Interviewer: One lysine stands out beside a patch of methionines, leucines and other hydrophobic residues. What protein is this?

Designer: An orotate phosphoribosyltransferase from Bacteroidota, or possibly one domain of it. The structures and binding changes discussed here all come from computer prediction, and none is measured.

Interviewer: The target sequence is: MEFSSDKVQVSKSPEELFALFDNLENMKLFMPASVERFEADENTFVFGLKGMPDVRLLVDEKTVPSMMKFKAASSKLDFTLACMIEAKEGGSQVYYDFAGKFNPMIKMMVERPLKKFIEELAEATGKL

The starting binder, a 112-residue nanobody, is: EVQLVESGGGLVQAGGSLRLSCVASGITDNLNAVAWYRQPPGNERDWVATITFIGTEYADSVKGRFTVSRDNAKNTLYLQMNSLEPEDTATYYCWDIFDNIWGQGTLVTVSS

In silico complex, binder last:
Amino acid sequence: MEFSSDKVQVSKSPEELFALFDNLENMKLFMPASVERFEADENTFVFGLKGMPDVRLLVDEKTVPSMMKFKAASSKLDFTLACMIEAKEGGSQVYYDFAGKFNPMIKMMVERPLKKFIEELAEATGKL
Amino acid sequence: EVQLVESGGGLVQAGGSLRLSCVASGITDNLNAVAWYRQPPGNERDWVATITFIGTEYADSVKGRFTVSRDNAKNTLYLQMNSLEPEDTATYYCWDIFDNIWGQGTLVTVSS
């Protein structure tokens, strides 16, 4: 299962945006309104929707200043979420790539909500 | 080793409510995908609801009446059952989908 968000324009340069992502406490600024709980430390962050289990993400890969990739910390959740940053006149364009493997039953349940969540994440990022 | 224990079952009159609990012990990871199933007397297990980190799904027969949720601090999942009908009479099980672990069940009896 793989999909990407729409691209959003941000006035910050790629280097400025990457510096924000590199401090995971700043990820709360990008969280959409659906996220009720957020915590971060040096290499991980946790978010949770109302009434749902929390999800912990780890930094998986960085390519300065164009990509920050996270993976699920749980061995049971096989997915990655990458923030992609492209230089554009007047700042940057940002989008999110999701890639994951789920059994068919779970995939049917999570695909549409995840697509919606990733678009909300991009929209929130566009307000920086 | 993961163990799941359901509780909260009992006898209730039609139109009543119950809240079932599913407590997980021995877990090193968060429960990220759990389903509720029920087995009516003399029948096979039927799917009731599933909760994941990003959403919930319900069988048509319980939609609008039942709600699943999680208390992450207590590592407990809930099934809130409202507007109960005699057809909801069953033993209710929680199922950890990823580890393929079932609880022992809790009996719900709805009298008319």

How do they meet?

Designer: Numbering runs sequentially along each chain, with no antibody scheme. The lysine is target Lys76, which forms a salt bridge with Asp99 in the binder's CDR3 loop. In CDR2, binder Phe53 and Ile54 lie against hydrophobic target residues, including Leu77, Val110 and Leu114. Framework Arg70 makes a backbone hydrogen bond with target Gly51. Each design is compared with the parent, the best one so far.

Interviewer: What does Gly55Ser do?

Designer: It is predicted to stabilize the complex greatly. In CDR2, Gly55 only grazes target Met52 and Met109, whereas serine rests against Met109 and hydrogen bonds to its backbone. A small polar side chain probably suits this spot because it can reach the helix backbone without crowding it. Binder Ser69 and Asn72 also gain contacts, with target Gly51 and Asp54. This design becomes the parent.

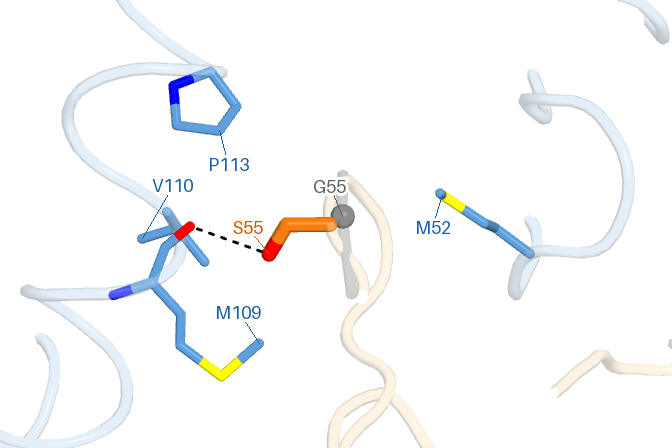
Gly55Ser near target Met52, Met109, Val110 and Pro113, with the old side chain gray, the new one orange and target residues blue. The close-ups each come from a single predicted structure, whose polar contacts are dashed; the discussion ignores those that don't recur across predictions.

Interviewer: And Ile97Val, in CDR3?

Designer: The predicted effect is essentially neutral, so the parent stays. Valine touches target Met105 and Ile106 just as isoleucine does, suggesting the extra carbon adds little. Binder Ser69 and Trp95 lose their contacts with target Gly51 and Met105 at no evident cost.

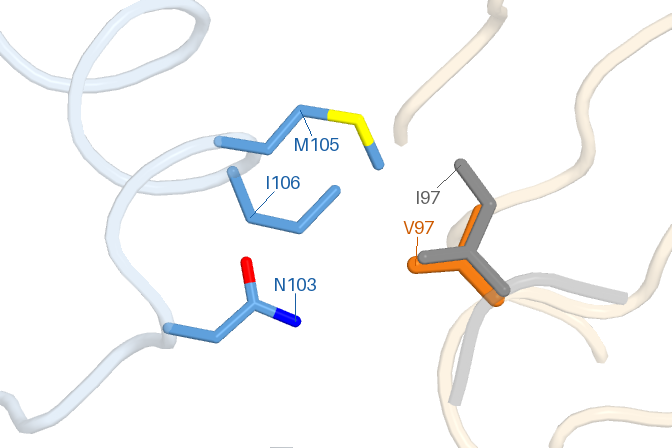
Ile97Val beside target Asn103, Met105 and Ile106.

Interviewer: What about Phe53Arg/Thr56Ile/Asp99Tyr?

Designer: That is expected to be a much weaker binder, and it has no reliable placement on the target. Arginine brings a charge where Phe53 meets target Val55, Leu77, Phe102 and Leu114, and tyrosine gives up the salt bridge to Lys76. Thr56 is peripheral. Burying a charge is a plausible cause, but the mutations cannot be separated.

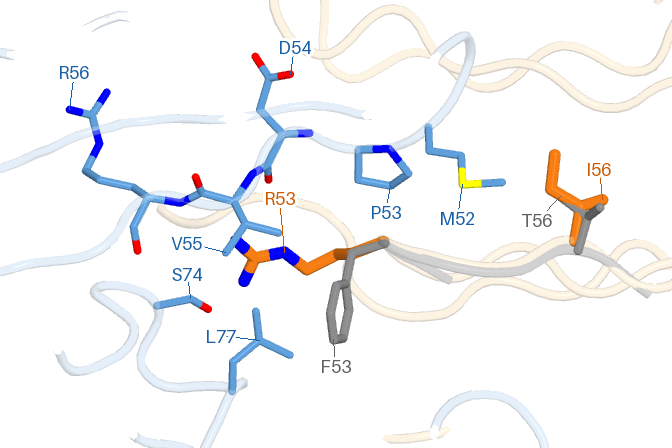
Phe53Arg/Thr56Ile overlaid on the parent's pose, near target Met52, Val55 and Leu77.

Interviewer: How does Leu31Met/Thr50Glu/Ile54Val fare?

Designer: The predicted effect is strongly negative, leaving the binding mode uncertain. Leu31 only brushes target Pro53, but Thr50 lies against Met109, an unpromising neighbor for a carboxylate. Valine may also be too short to replace Ile54 among target Val110, Pro113, Leu114 and Phe117.

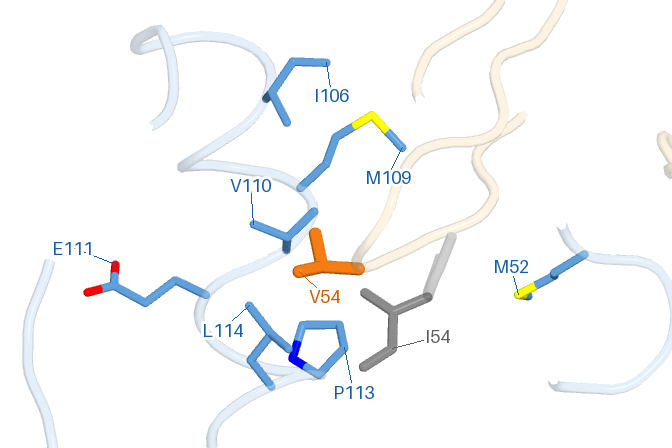
Ile54Val overlaid on the parent's pose, near target Val110, Pro113 and Leu114.

Interviewer: And Asp29Arg/Ile54Trp/Asp99Glu?

Designer: It is predicted to destabilize the complex severely, and no dependable arrangement emerges. Tryptophan may overfill the space Ile54 occupies. However, arginine also reverses a CDR1 charge near target Ser74 and Ser75, and glutamate lengthens the partner of Lys76, so the cause stays open.

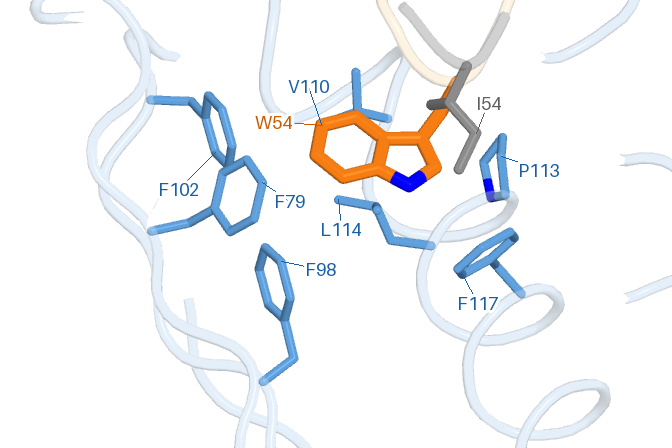
Ile54Trp overlaid on the parent's pose, near target Val110, Pro113, Leu114 and Phe117.

Interviewer: What happens with Ala33Trp/Thr52Tyr/Phe98Tyr?

Designer: A far weaker binder is expected, with its position unresolved. In the parent, Ala33 touches target Ile106, Thr52 touches Met109 and Val110, and Phe98 touches Lys76, Leu77 and Ile106. Putting large rings in place of two small side chains could push the helix away, though the new hydroxyl at 98 may matter too.

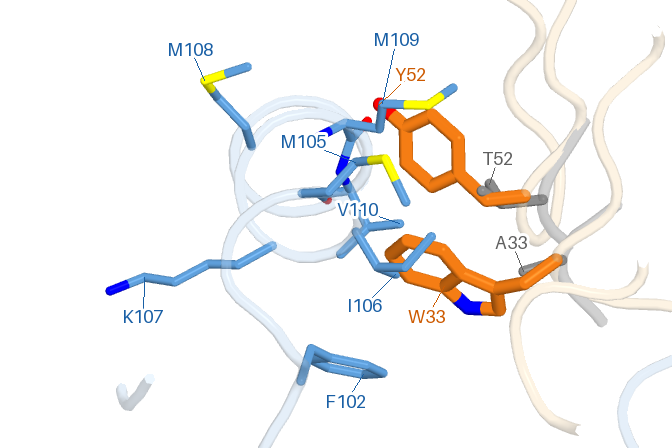
Thr52Tyr/Ala33Trp overlaid on the parent's pose, near target Ile106, Met109 and Val110.

Interviewer: What about Asn32Tyr/Ile97Val/Asp99Arg?

Designer: The predicted effect is positive, and this becomes the parent. Asn32 in CDR1 touches only target Leu77, while tyrosine spreads across Pro53, Ser74, Lys76 and Leu77. Val97 keeps Met105 and Ile106 and adds Met109. Arg99 lies against Lys76, replacing the salt bridge with neighboring like charges. Elsewhere, binder Ile54 gains target Leu49, and Ser55 shifts its packing from Met109 to Pro113 while keeping its hydrogen bond.

Interviewer: Which mutation is responsible?

Designer: The tyrosine's broad coverage is a reasonable guess, since Ile97Val alone is neutral, but neither it nor the arginine is isolated. The salt bridge is at least dispensable in this combination.

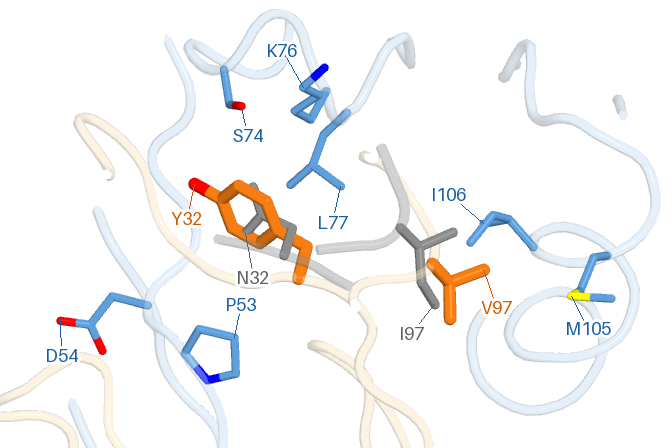
Asn32Tyr/Ile97Val with target Pro53, Ser74, Lys76, Leu77, Met105 and Ile106.

Interviewer: What does Asp29Ile do?

Designer: It is predicted to destabilize the complex sharply, and the binder cannot be placed with confidence. In this parent, Asp29 hydrogen bonds to target Ser74. Isoleucine's side chain cannot do that, so a polar anchor is probably lost.

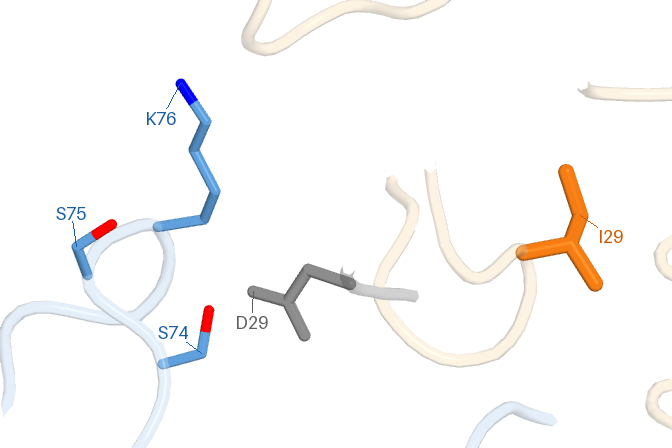
Asp29Ile overlaid on the parent's pose, beside target Ser74, Ser75 and Lys76.

Interviewer: And Phe53Gly/Ile54Leu/Ser55Ile?

Designer: The predicted effect is heavily negative, with no trustworthy docking. Glycine removes the ring lying against target Val55, Leu77 and Leu114, leucine reshapes its hydrophobic neighbor, and isoleucine removes the hydroxyl beside the Met109 backbone. Any of these could undermine CDR2's fit.

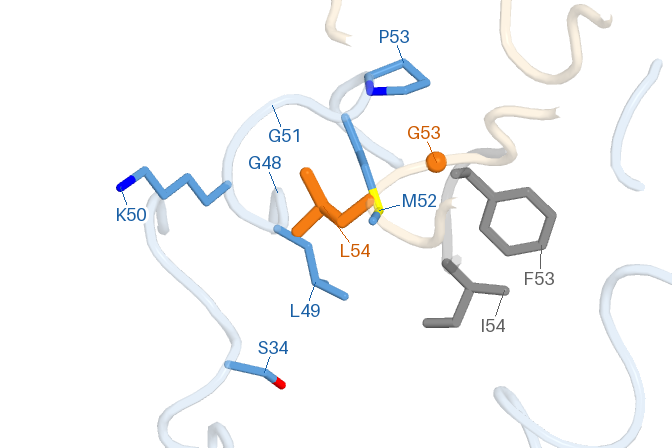
Phe53Gly/Ile54Leu overlaid on the parent's pose, near target Leu49, Met52 and Pro53.

Interviewer: How about Asn30Arg/Tyr32Leu/Phe98His?

Designer: This is expected to be a much weaker binder. Arg30 loses the asparagine's contact with target Pro53 and its hydrogen bond to the Asp54 backbone. Leu32 keeps Lys76 and Leu77 but misses Pro53 and Ser74. Phe98 sits against Lys76, Leu77, Phe102 and Ile106, whereas the more polar histidine only skims that area. The loss may be cumulative.

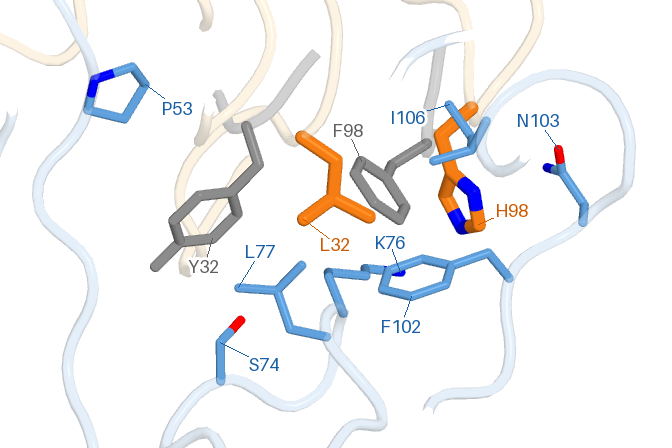
Tyr32Leu/Phe98His with target Pro53, Ser74, Lys76, Leu77, Phe102 and Ile106.

Interviewer: What about Asp29Gly/Phe53Trp/Ile54Ser?

Designer: Strong destabilization is predicted, and the binder finds no convincing position. Glycine drops the hydrogen bond to target Ser74, tryptophan needs more room than Phe53, and serine puts a small polar group among Leu49, Val110, Leu114 and Phe117. All three are plausible liabilities.

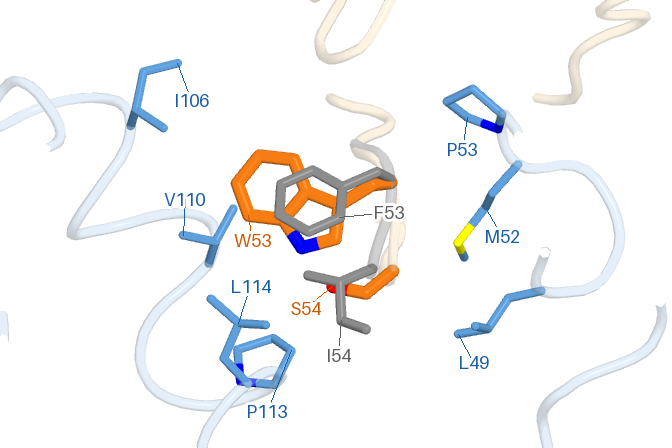
Phe53Trp/Ile54Ser overlaid on the parent's pose, near target Leu49, Val110 and Leu114.

Interviewer: And Phe53Leu by itself?

Designer: The predicted effect is strongly negative, and this single mutation leaves the binding mode in doubt. Leucine is hydrophobic too, so that property alone seems insufficient. The space between target Val55, Leu77 and Leu114 probably needs the reach and flat shape of phenylalanine.

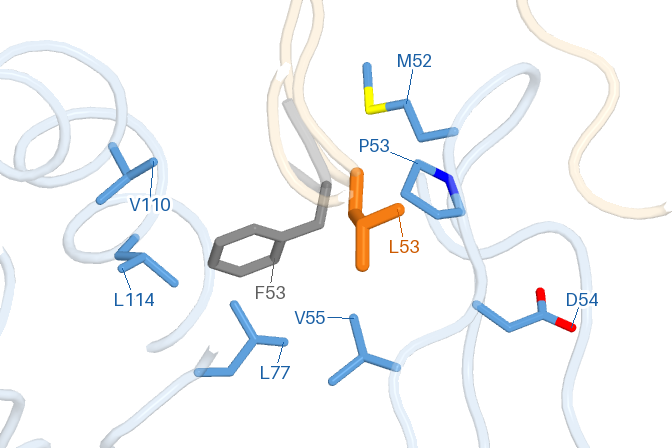
Phe53Leu overlaid on the parent's pose, near target Val55, Leu77 and Leu114.

Interviewer: What does Leu31His/Phe53Leu/Phe98Trp give?

Designer: A far weaker binder is expected, without a credible placement. Phe53Leu could account for that alone. It therefore says little about histidine near target Pro53, or a larger ring near Phe102 and Ile106, except that together they do not compensate.

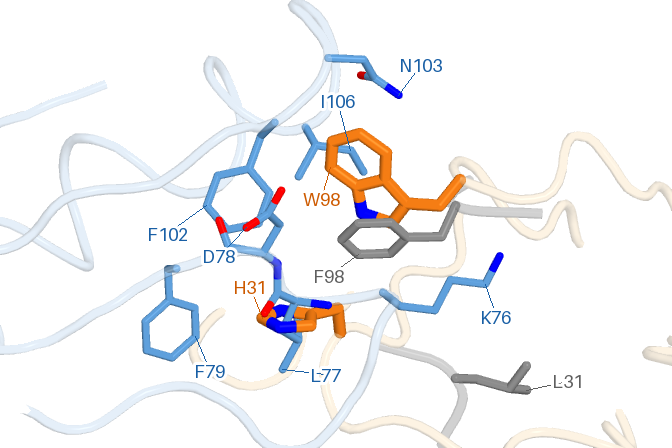
Phe98Trp/Leu31His overlaid on the parent's pose, near target Lys76, Leu77, Phe102 and Ile106.

Interviewer: And Asp29Thr/Phe53Leu/Phe98Ile?

Designer: It is predicted to destabilize the complex greatly, and the binder docks differently. Binder Thr29 has no lasting contact. Leu53 moves to target Leu29, Phe30, Ala124, Lys127 and Leu128, with backbone hydrogen bonds, while Ile98 meets target Lys28 and Leu29. These contacts more likely reflect loss of the original fit than a useful alternative site.

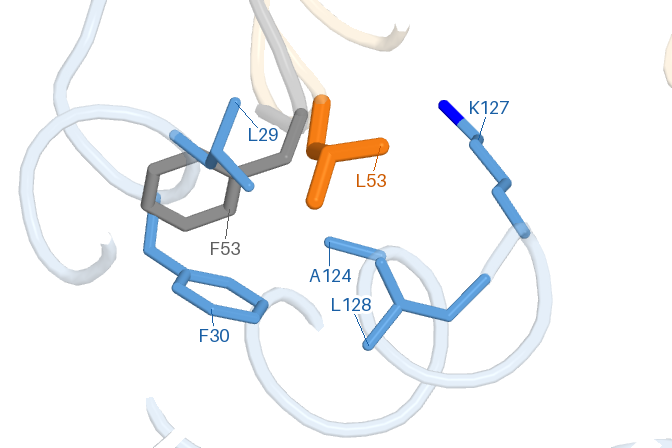
Phe53Leu with the parent overlaid on the variant's pose, near target Leu29, Phe30, Ala124, Lys127 and Leu128.

Interviewer: How does Thr52Ala/Phe53Trp/Ser55Pro fare?

Designer: The predicted effect is very negative, and the arrangement is unreliable. Alanine trims the side chain touching target Met109 and Val110, tryptophan enlarges the ring at 53, and proline removes Ser55's hydroxyl while constraining the backbone. CDR2 may lose its complementary shape.

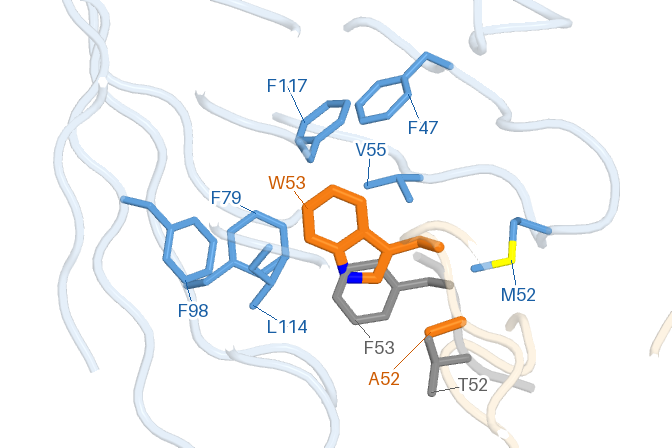
Phe53Trp/Thr52Ala near target Met52, Val55, Leu114 and Phe117.

Interviewer: What about Phe53Glu/Thr56Pro/Trp95Val?

Designer: That is expected to be a much weaker binder, in a different orientation. Glu53 leaves the hydrophobic patch and hydrogen bonds to target Ser74, as might suit a charge that is costly to bury. Pro56 has no persistent contact, and Val95 loses the tryptophan's contact with target Met105.

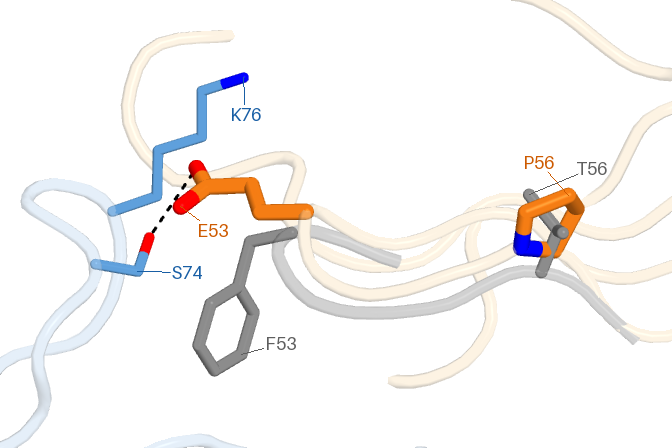
Phe53Glu/Thr56Pro with the parent overlaid on the variant's pose, near target Ser74 and Lys76.

Interviewer: And Val97Ala?

Designer: Predicted binding is about unchanged, so the parent stays. Alanine keeps target Met109 but loses Met105 and Ile106. Together with Ile97Val, this suggests that side-chain bulk here contributes little.

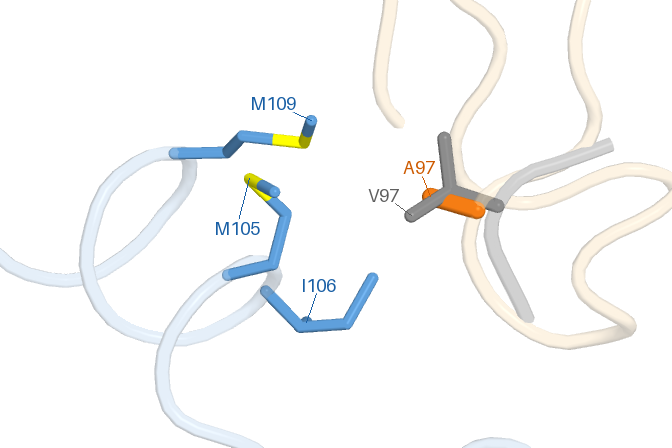
Val97Ala beside target Met105, Ile106 and Met109.

Interviewer: What does Asp29His do?

Designer: The predicted effect is strongly negative, with no well-defined placement. Histidine can form hydrogen bonds, but it is bulkier than aspartate and lacks its negative charge. Like isoleucine, it probably cannot reproduce the interaction with target Ser74.

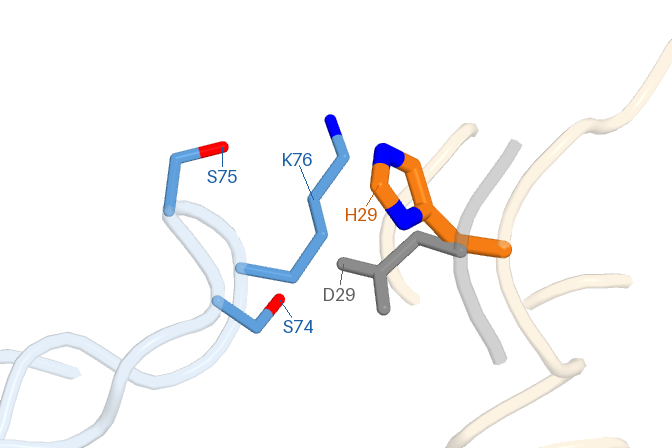
Asp29His overlaid on the parent's pose, beside target Ser74, Ser75 and Lys76.

Interviewer: Which design is best overall?

Designer: The one carrying Asn32Tyr/Gly55Ser/Ile97Val/Asp99Arg. It is expected to be a much stronger binder than the start, although its modelled interface is only moderately confident.

Its sequence is: EVQLVESGGGLVQAGGSLRLSCVASGITDNLYAVAWYRQPPGNERDWVATITFISTEYADSVKGRFTVSRDNAKNTLYLQMNSLEPEDTATYYCWDVFRNIWGQGTLVTVSS

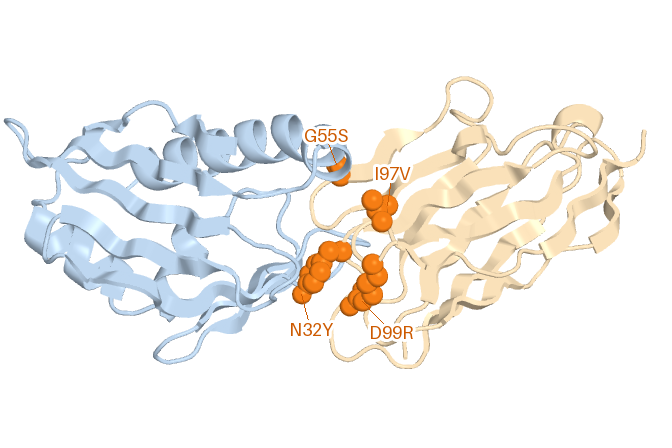
The final complex, with the target pale blue, the binder pale orange and side chains that differ from the start as orange spheres.

Interviewer: So what does this target want from a binder?

Designer: The predictions favor a closely fitted hydrophobic center with polar anchors around it. Single mutations support three binder positions: phenylalanine at 53 against target Val55, Leu77 and Leu114, serine at 55 bonding to the Met109 backbone, and aspartate at 29 bonding to Ser74.

Less direct evidence, from combined mutations, favors isoleucine at 54 against the target's helical face, aromatic rings at 32 and 98 around Leu77, asparagine at 30 by the Asp54 backbone, and compact residues at 33, 50 and 52. Position 97 tolerates smaller aliphatic side chains, and 99 need not form a salt bridge with Lys76.

The predictions argue against replacing Phe53 or Asp29, even with another hydrophobic or hydrogen-bonding residue. More tentatively, they disfavor charges in the hydrophobic patch and large rings where small side chains meet the helix.